# Changing a minibinder against a GIY-YIG nuclease family protein

The target is a GIY-YIG nuclease family protein: MSRLMTLTLTSHRGRDYPVELFTPDTAFTDTGAVYLFLRMPEGRSLQAQVLYVGESDRMASQLGHDRRPGGPWERALALGFDTVGGLPLARPEDRALIAREFIHSWNPPCNDGHGTLSGLVGLTAPSAFQLRRAMVGK

The starting binder is: FRGIDAFATGLDSPRSARTLFLLFLQALSRSREEGEVFLEFFVRNATDAQARRFFALNAREVEGESPEAREVFAAAAARLRELERERAR

A model of the two together, with the target as the first chain:
């Protein structure tokens, strides 16, 4: 499993979510999660584009379905999708609520075929405290 | 989502390396410690090839940054060389 980084994404409600970022070729497990297809920033920007938001009680199986012809995976790739974000959430009620919040925050084009400039999310480096904790566990 | 905390294959592209460099500058703007810990985490979790590429791709860009950014960046590059030697033993 290849993980790029854990970054904080802030929703339109000002809520912060610790989202793990992965390359699209990552072999995921069947974890309950909210997940995102992202296009990482270019130039001197830290603004990523949110292209799709999904949720499932079985993430790996759901991603397999997403790869169907005409599905959100192909549509996101056509828009420059290069990164998968994952937020593990065991409870279905939490996944449904947070996925809806993310869709309202960024209006991803691959969810309903309409995108806006408001589909950008600013990336934030984890704090030293968070990173030191991650290093101790290694 | 358990796995290795390596900065994955996307770090080989100039775009990903640039984004990571900008995140370093953001962390450093919060404090020197924030910048130092960010790069230490990166150096410990990236492959040696990924880390070497990151420092090479951003070496010229850091020359246009603050003296503190240049110092912290250079120290992390030296740290990578230390870790490479330890791993080769």
């Amino acid at each position: 499993m290849s993980r790029l980084m854990t970054l904080t994404l802030t929703s339109h409600r000002g809520r912060d979510y610790p989202v793990e970022l992965f390359t699209p070729d990552t072999a995921f497990t069947d974890t309950g999660a909210v997940y995102l297809f992202l296009r990482m920033p270019e130039g001197r920007s830290l603004q990523a584009q949110v292209l799709y938001v999904g949720e499932s009680d079985r993430m790996a199986s759901q991603l397999g379905h997403d790869r169907r012809p005409g599905g959100p995976w192909e549509r996101a790739l056509a828009l420059g999708f290069d990164t998968v974000g994952g937020l593990p959430l065991a409870r279905p009620e939490d996944r449904a609520l947070i996925a809806r919040e993310f869709i309202h925050s960024w209006n991803p084009p691959c969810n309903d075929g309409h995108g806006t400039l408001s589909g950008l999310v600013g990336l934030t480096a984890p704090s030293a405290f968070q990173l030191r904790r991650a290093m101790v566990g290694k | 989502f358990r796995g290795i905390d390596a900065f994955a294959t996307g770090l080989d592209s100039p775009r990903s390396a640039r984004t990571l460099f900008l995140l370093f500058l953001q962390a450093l703007s919060r404090s020197r410690e924030e910048g130092e810990v960010f790069l230490e985490f990166f150096v410990r979790n990236a492959t040696d090839a990924q880390a070497r590429r990151f420092f090479a791709l951003n070496a010229r860009e850091v020359e246009g940054e603050s003296p503190e950014a240049r110092e912290v960046f250079a120290a992390a590059a030296a740290r990578l060389r230390e870790l490479e030697r330890e791993r080769a033993r």

All structures and binding effects here are computed predictions that only experiments could confirm.

## L20V/E34M/E40R

Q: How does L20V/E34M/E40R compare with the starting binder, our first reference?

A: It scores far below, with no reliable binding pose. In the reference, binder Leu20 rests against target Met5, while Glu34 contacts target Ser127 and hydrogen-bonds to the Ala128 backbone. Valine has less reach than leucine, and methionine lacks glutamate's hydrogen-bonding oxygens, so either could be responsible. Binder Glu40 has no stable partner to lose.

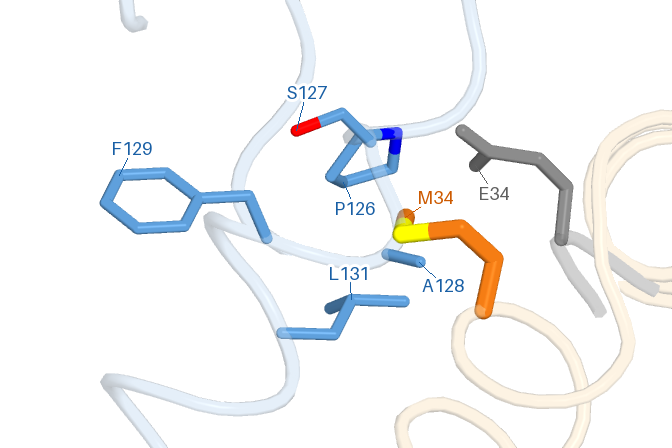
E34M overlaid on the reference pose near target Ser127 and Ala128, with the old side chain gray, the new one orange and target residues blue. Dashes in these pictures mark polar contacts in a single prediction; a bond that most other predictions lack is treated as absent in the text.

## A27E/V37A/E40Q

Q: What happens with A27E/V37A/E40Q?

A: The mutant scores far below the reference and cannot be placed with confidence. Binder Val37 normally sits against target Ala128, Leu131 and Arg132, a space alanine would fill less well. A27E also puts a charge near target Ala125, which the original alanine only grazes. Either could hurt, but their effects are not separated from each other or from E40Q.

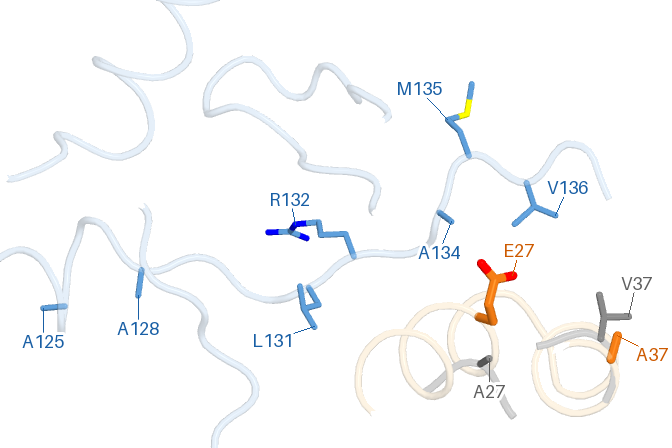
V37A and A27E with target Ala125, Ala128, Leu131 and Arg132.

## I4Q

Q: What does I4Q do?

A: It scores far below the reference, and its placement becomes uncertain. Binder Ile4 lies in a loop and only brushes target Met1 and Arg3, so the contacts do not explain why a polar glutamine costs so much.

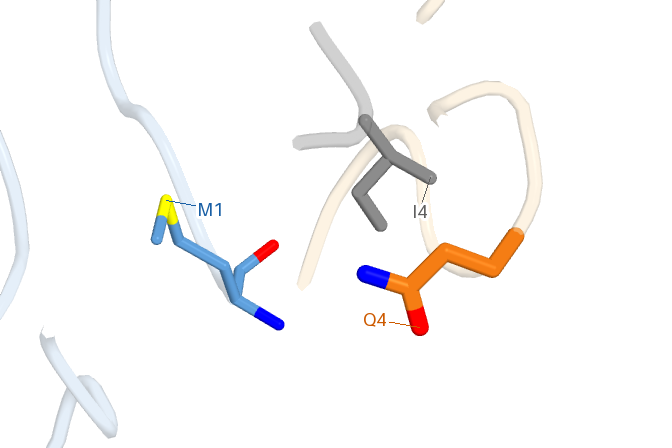
I4Q overlaid on the reference pose beside target Met1.

## A49E

Q: How does A49E fare?

A: It scores about level with the reference and is not kept. Neither alanine nor glutamate at this position in the binder's third helix engages the target consistently. Elsewhere, binder Glu61 gains a salt bridge to target Arg44, while binder Gln26 loses its contact with target Leu46.

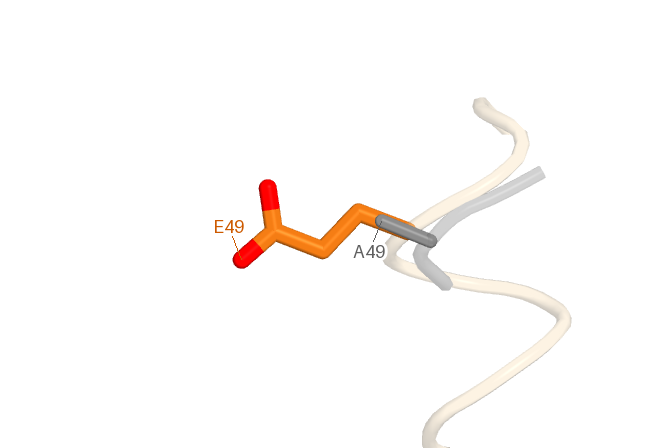
A49E, with no target residue near enough to show.

## E34D/F38Y

Q: Where does E34D/F38Y land?

A: Roughly even with the reference, which stays. The binder's shorter Asp34 keeps the hydrogen bond to the backbone of target Ala128. Binder Tyr38 still lies against target Met5 and Ala125, trading Leu131 for Pro126. Preserving an acid and an aromatic ring seems to preserve their roles in the second helix.

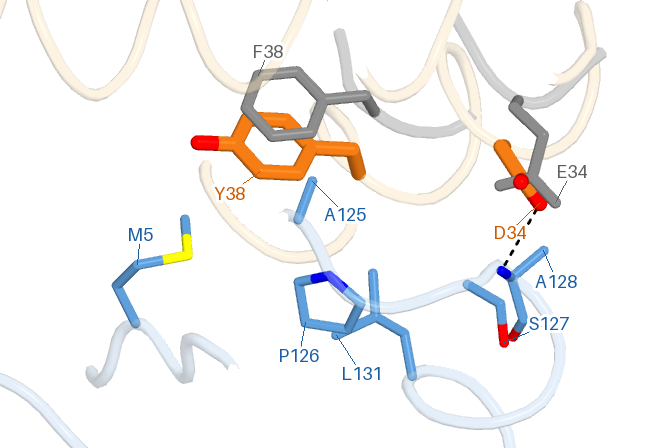
F38Y and E34D with target Met5, Ala125, Pro126 and Ala128.

## L22E/R30K

Q: What is the effect of L22E/R30K?

A: This pair scores far below the reference, without a dependable pose. In the binder's first helix, Leu22 normally leans on target Arg44 and Leu46, and Arg30 hydrogen-bonds to the target backbone at Ala125 and Pro126. Glutamate is a poor partner for leucine, and lysine cannot reproduce arginine's broad array of donors. Either loss might matter.

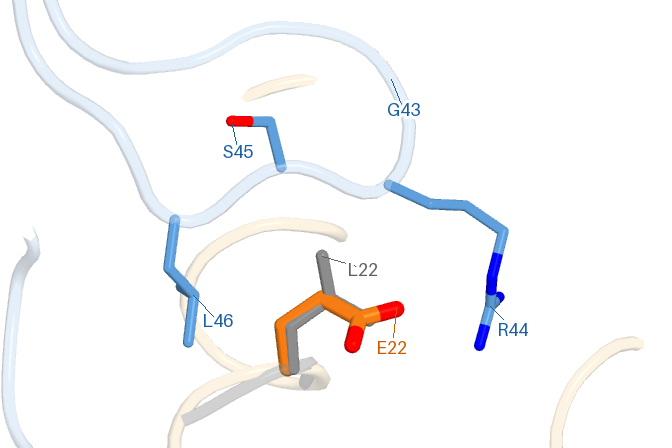
L22E overlaid on the reference pose by target Arg44 and Leu46.

## L23R/F38L/E61L

Q: How does the binder respond to L23R/F38L/E61L?

A: It scores below the reference and adopts a different pose. Binder Leu23 originally nestles among target Leu7, Leu46, Leu123, Thr124 and Ala125. Arg23 instead forms a salt bridge with target Asp82 and a hydrogen bond with Thr83. Binder Leu38 loses the phenylalanine's contacts with target Met5, Ala125 and Leu131, while position 61 has no steady partner either way. The new polar contacts apparently cannot replace the lost packing.

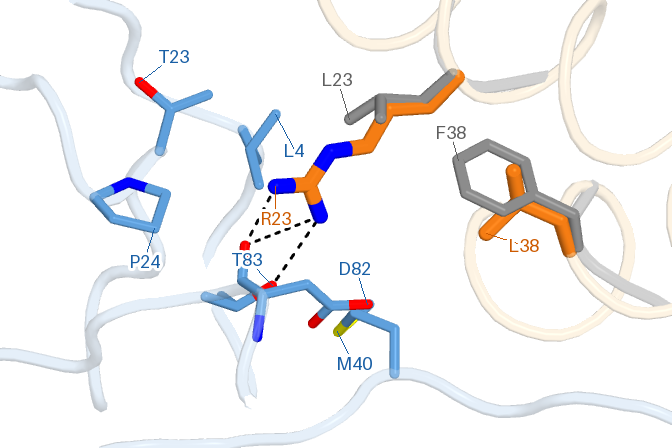
L23R and F38L, with the old binder overlaid on the new pose, near target Met40, Asp82 and Thr83.

## F7A/R15P/Q26N

Q: What comes of F7A/R15P/Q26N?

A: It scores far below the reference, and no convincing pose emerges. Binder Phe7 normally touches target Met5, Arg15 forms salt bridges with target Glu42 and Asp82, and Gln26 hydrogen-bonds to the target backbone at Leu123 and Ala125. All three changes are suspect: alanine removes the ring, proline removes the charge, and asparagine shortens the amide's reach.

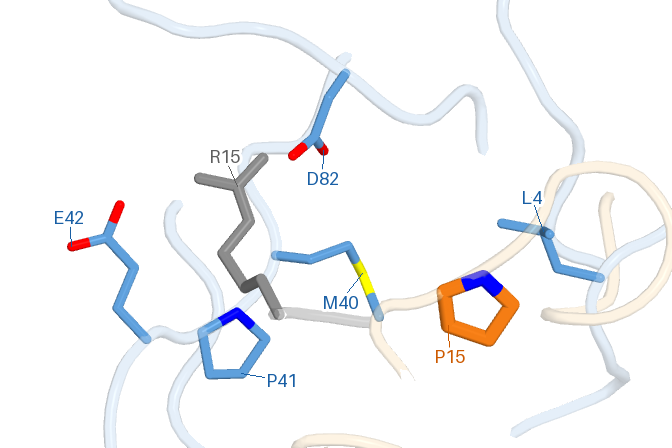
R15P overlaid on the reference pose near target Pro41, Glu42 and Asp82.

## F1M/L23Y/F41N

Q: How does F1M/L23Y/F41N compare?

A: This mutant scores far below the reference, with its position unresolved. Tyrosine may be too bulky or polar for the site around target Leu7 and Leu46 that binder Leu23 fills. Asparagine would poorly replace binder Phe41 against target Leu131, Ala134 and Met135. Binder Phe1 only skims target Thr31.

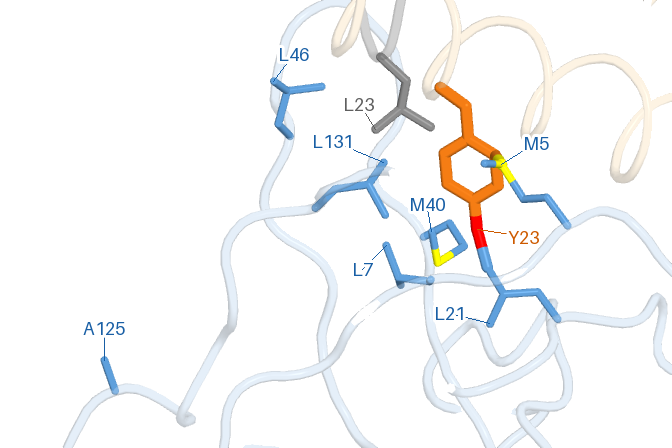
L23Y among target Met5, Leu7, Leu46 and Ala125.

## F1M

Q: What does F1M do alone?

A: It scores about the same as the reference and is not carried forward. The binder's first residue swaps a glancing contact with target Thr31 for one with Pro88, and binder Leu11 picks up target Leu4. This points to L23Y, F41N or both as the source of the previous drop.

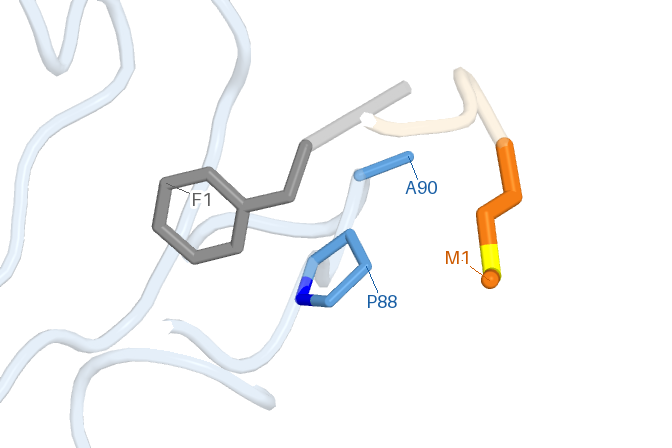
F1M, with the old binder overlaid on the new pose, near target Pro88 and Ala90.

## F42L

Q: Where does F42L land?

A: It scores above the reference and becomes the new one. Neither phenylalanine nor leucine at this position in the binder's second helix holds a steady target contact here, so the contacts leave the gain unexplained. A subtle adjustment of the binder's own packing is one possibility.

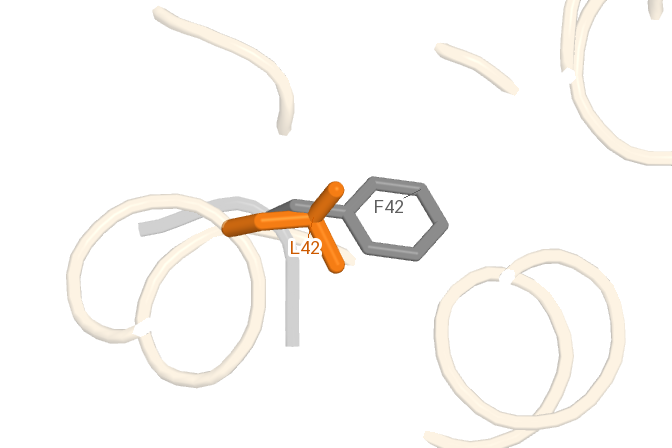
F42L, with no target residue near enough to show.

## F1M/F7R

Q: What happens when F1M/F7R is added?

A: The result scores far below the reference and lacks a trustworthy pose. Binder Phe1 merely brushes target Glu20, whereas Phe7, on the binder's strand, lies against target Met5. Since F1M alone is neutral in the starting binder, F7R is the likelier cause, perhaps because a charged side chain suits methionine poorly.

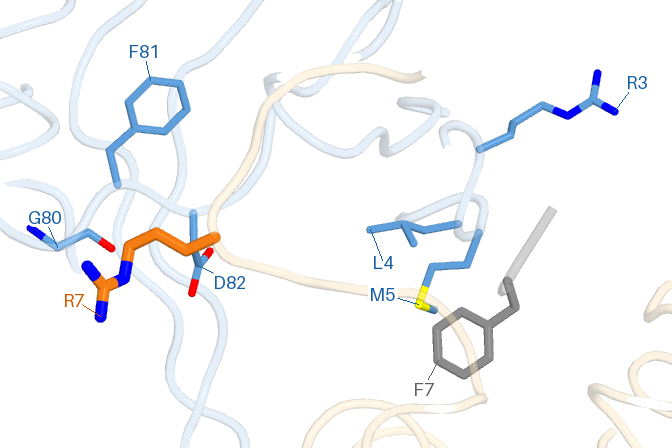
F7R overlaid on the reference pose near target Arg3, Leu4 and Met5.

## T9Y/R30W

Q: How does T9Y/R30W fare?

A: It scores far below the reference, with no clear docking arrangement. Binder Thr9 normally contacts target Thr23, and Arg30 bonds to the target backbone at Ala125 and Pro126. Tyrosine may crowd the first site, and rigid tryptophan is unlikely to reproduce the hydrogen bonds at the second. Neither change is tested alone.

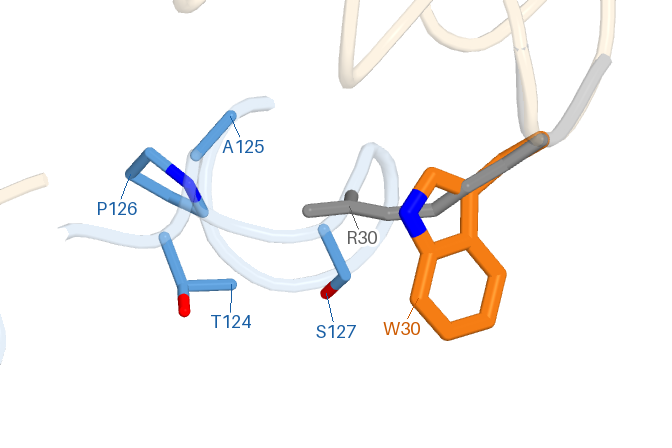
R30W overlaid on the reference pose beside target Ala125 and Pro126.

## L20F

Q: What is the effect of L20F?

A: It scores on a par with the reference, so leucine stays. Binder Phe20 contacts target Met5 just as Leu20 does, although the pose shifts and binder Asn45 reaches target Lys138. The site seems to accept a larger hydrophobic side chain without rewarding it.

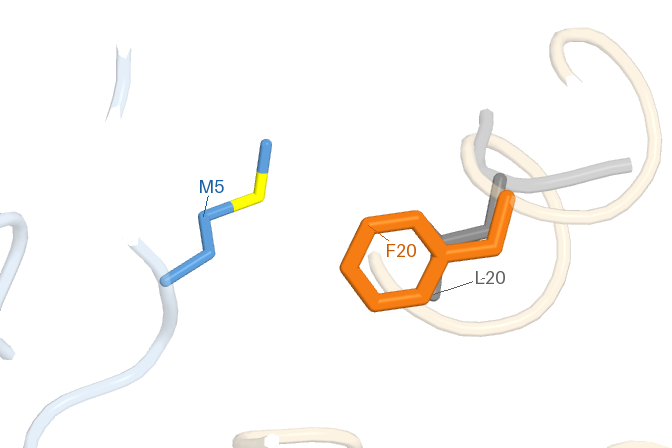
L20F beside target Met5.

## A8L/R18H

Q: What does A8L/R18H do?

A: The pair scores below the reference. Binder Arg18 sits near the similarly charged target Arg44; His18 removes that pairing and hydrogen-bonds to the backbone of target Gly43. Binder position 8 trades a faint contact with target Arg3 for one with Leu4. These contacts do not readily explain the decline, though binder Gln26 does lose its packing against target Thr124.

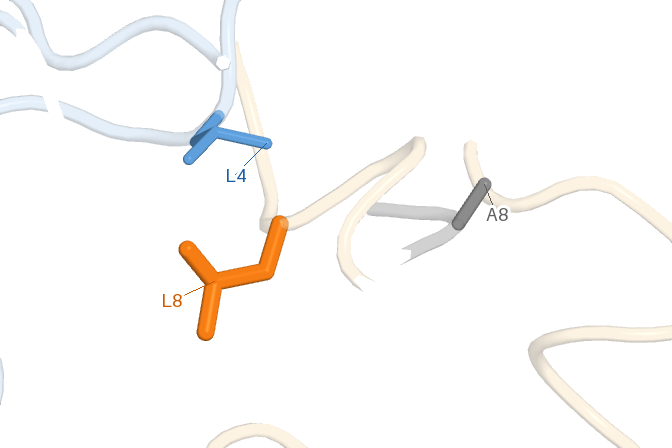
A8L, with the old binder overlaid on the new pose, beside target Leu4.

## L11G/D12I/F41Y

Q: How does L11G/D12I/F41Y compare?

A: It scores above the reference and replaces it. Binder Tyr41 keeps the phenylalanine's contacts with target Leu131 and Met135, exchanges Ala134 for Met5, and adds hydrogen bonds to Arg3 and Thr6. A ring tipped with a hydroxyl plausibly suits this border between oily and polar surfaces.

In the binder's loop, where Leu11 and Asp12 have no steady partners, Gly11 now grazes target Thr23 and Ile12 meets target Leu4. The pose shifts, with binder Ser13 gaining a hydrogen bond to target Asp82 and binder Gln26 losing one to target Leu123. Credit belongs to the three changes as a set.

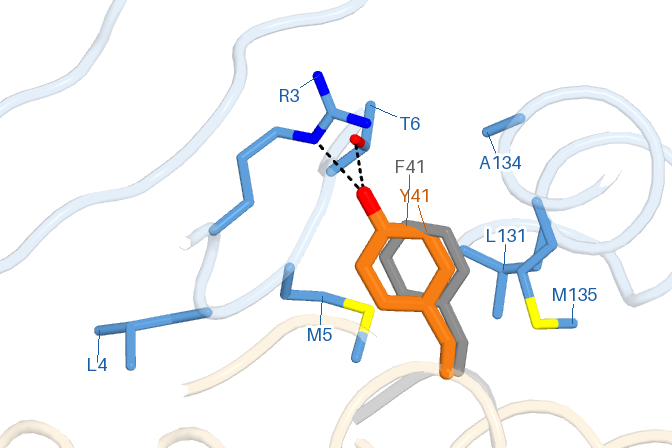
F41Y, with the old binder overlaid on the new pose, among target Arg3, Met5, Thr6, Leu131 and Met135.

## S16L/Q50D

Q: What comes of S16L/Q50D?

A: This mutant scores above the reference, and both changes are kept. Binder Ser16 hydrogen-bonds to target Thr83, whereas Leu16 fits against target Leu4, Met40 and Thr83. Binder Asp50 retains the glutamine's contact with target Leu4 but drops its hydrogen bond to Thr23.

Nearby, target Leu4 gains binder Tyr41 as a partner and loses Ile12, and binder Ala46 loses a backbone hydrogen bond to target Arg3. Added hydrophobic packing may outweigh the lost bonds, though neither change is isolated.

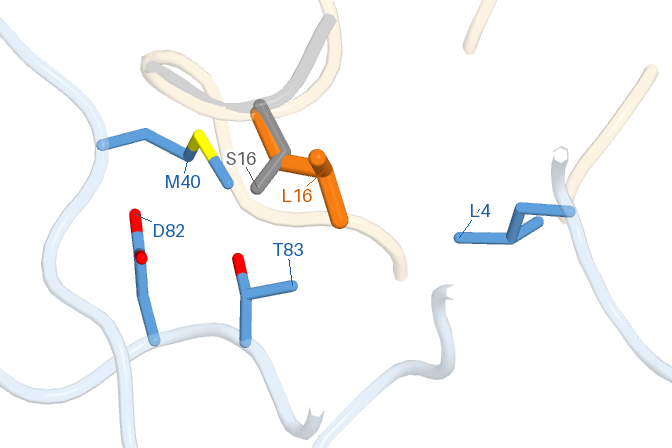
S16L with target Leu4, Met40, Asp82 and Thr83.

## L11G/D12I/S16L/F41Y/F42L/Q50D

The best design overall carries these six changes and scores far above the starting binder, with a confidently predicted interface.

Its sequence is: FRGIDAFATGGISPRLARTLFLLFLQALSRSREEGEVFLEYLVRNATDADARRFFALNAREVEGESPEAREVFAAAAARLRELERERAR

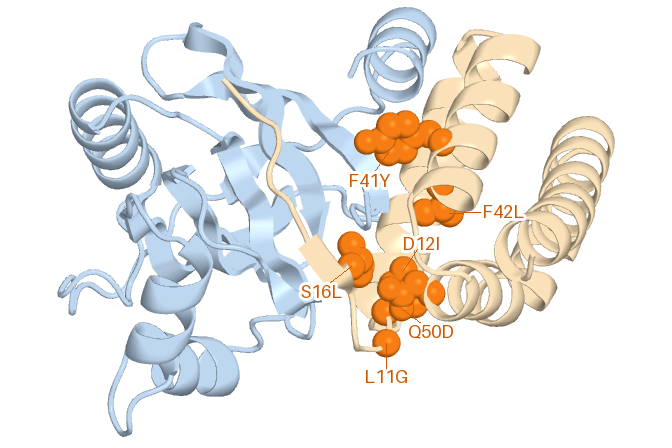
The final complex, with the target pale blue, the binder pale orange and the side chains that differ from the start as orange spheres.

## What this target wants from a binder

The predictions favor a hydrophobic face built from the binder's first two helices. On the first, Leu23 fills the site around target Leu7, Leu46 and Leu123, with Leu22 against target Leu46 and Leu16 against target Leu4 and Met40. Position 20 accepts leucine or phenylalanine beside target Met5. On the second, Val37 and aromatic rings at 38 and 41 cover the surface around target Met5, Leu131 and Met135, with Tyr41 also bonding to target Arg3. Leucine is preferred to phenylalanine at binder position 42, and touches target Leu4 in the final model.

Around that face, the favored designs keep matched polar partners. Binder Arg15 pairs with target Glu42 and Asp82, binder Glu33 pairs with target Arg132, and binder Gln26 and Arg30 hydrogen-bond to the target backbone around Ala125.

The predictions disfavor mutants that put charge at binder positions 7, 22 or 23, shrink the hydrophobic side chains at 20, 37, 38 or 41, or replace Arg15 or Arg30, although that evidence comes from combined changes. They also favor keeping binder Ile4 over glutamine, despite how little of the target it touches.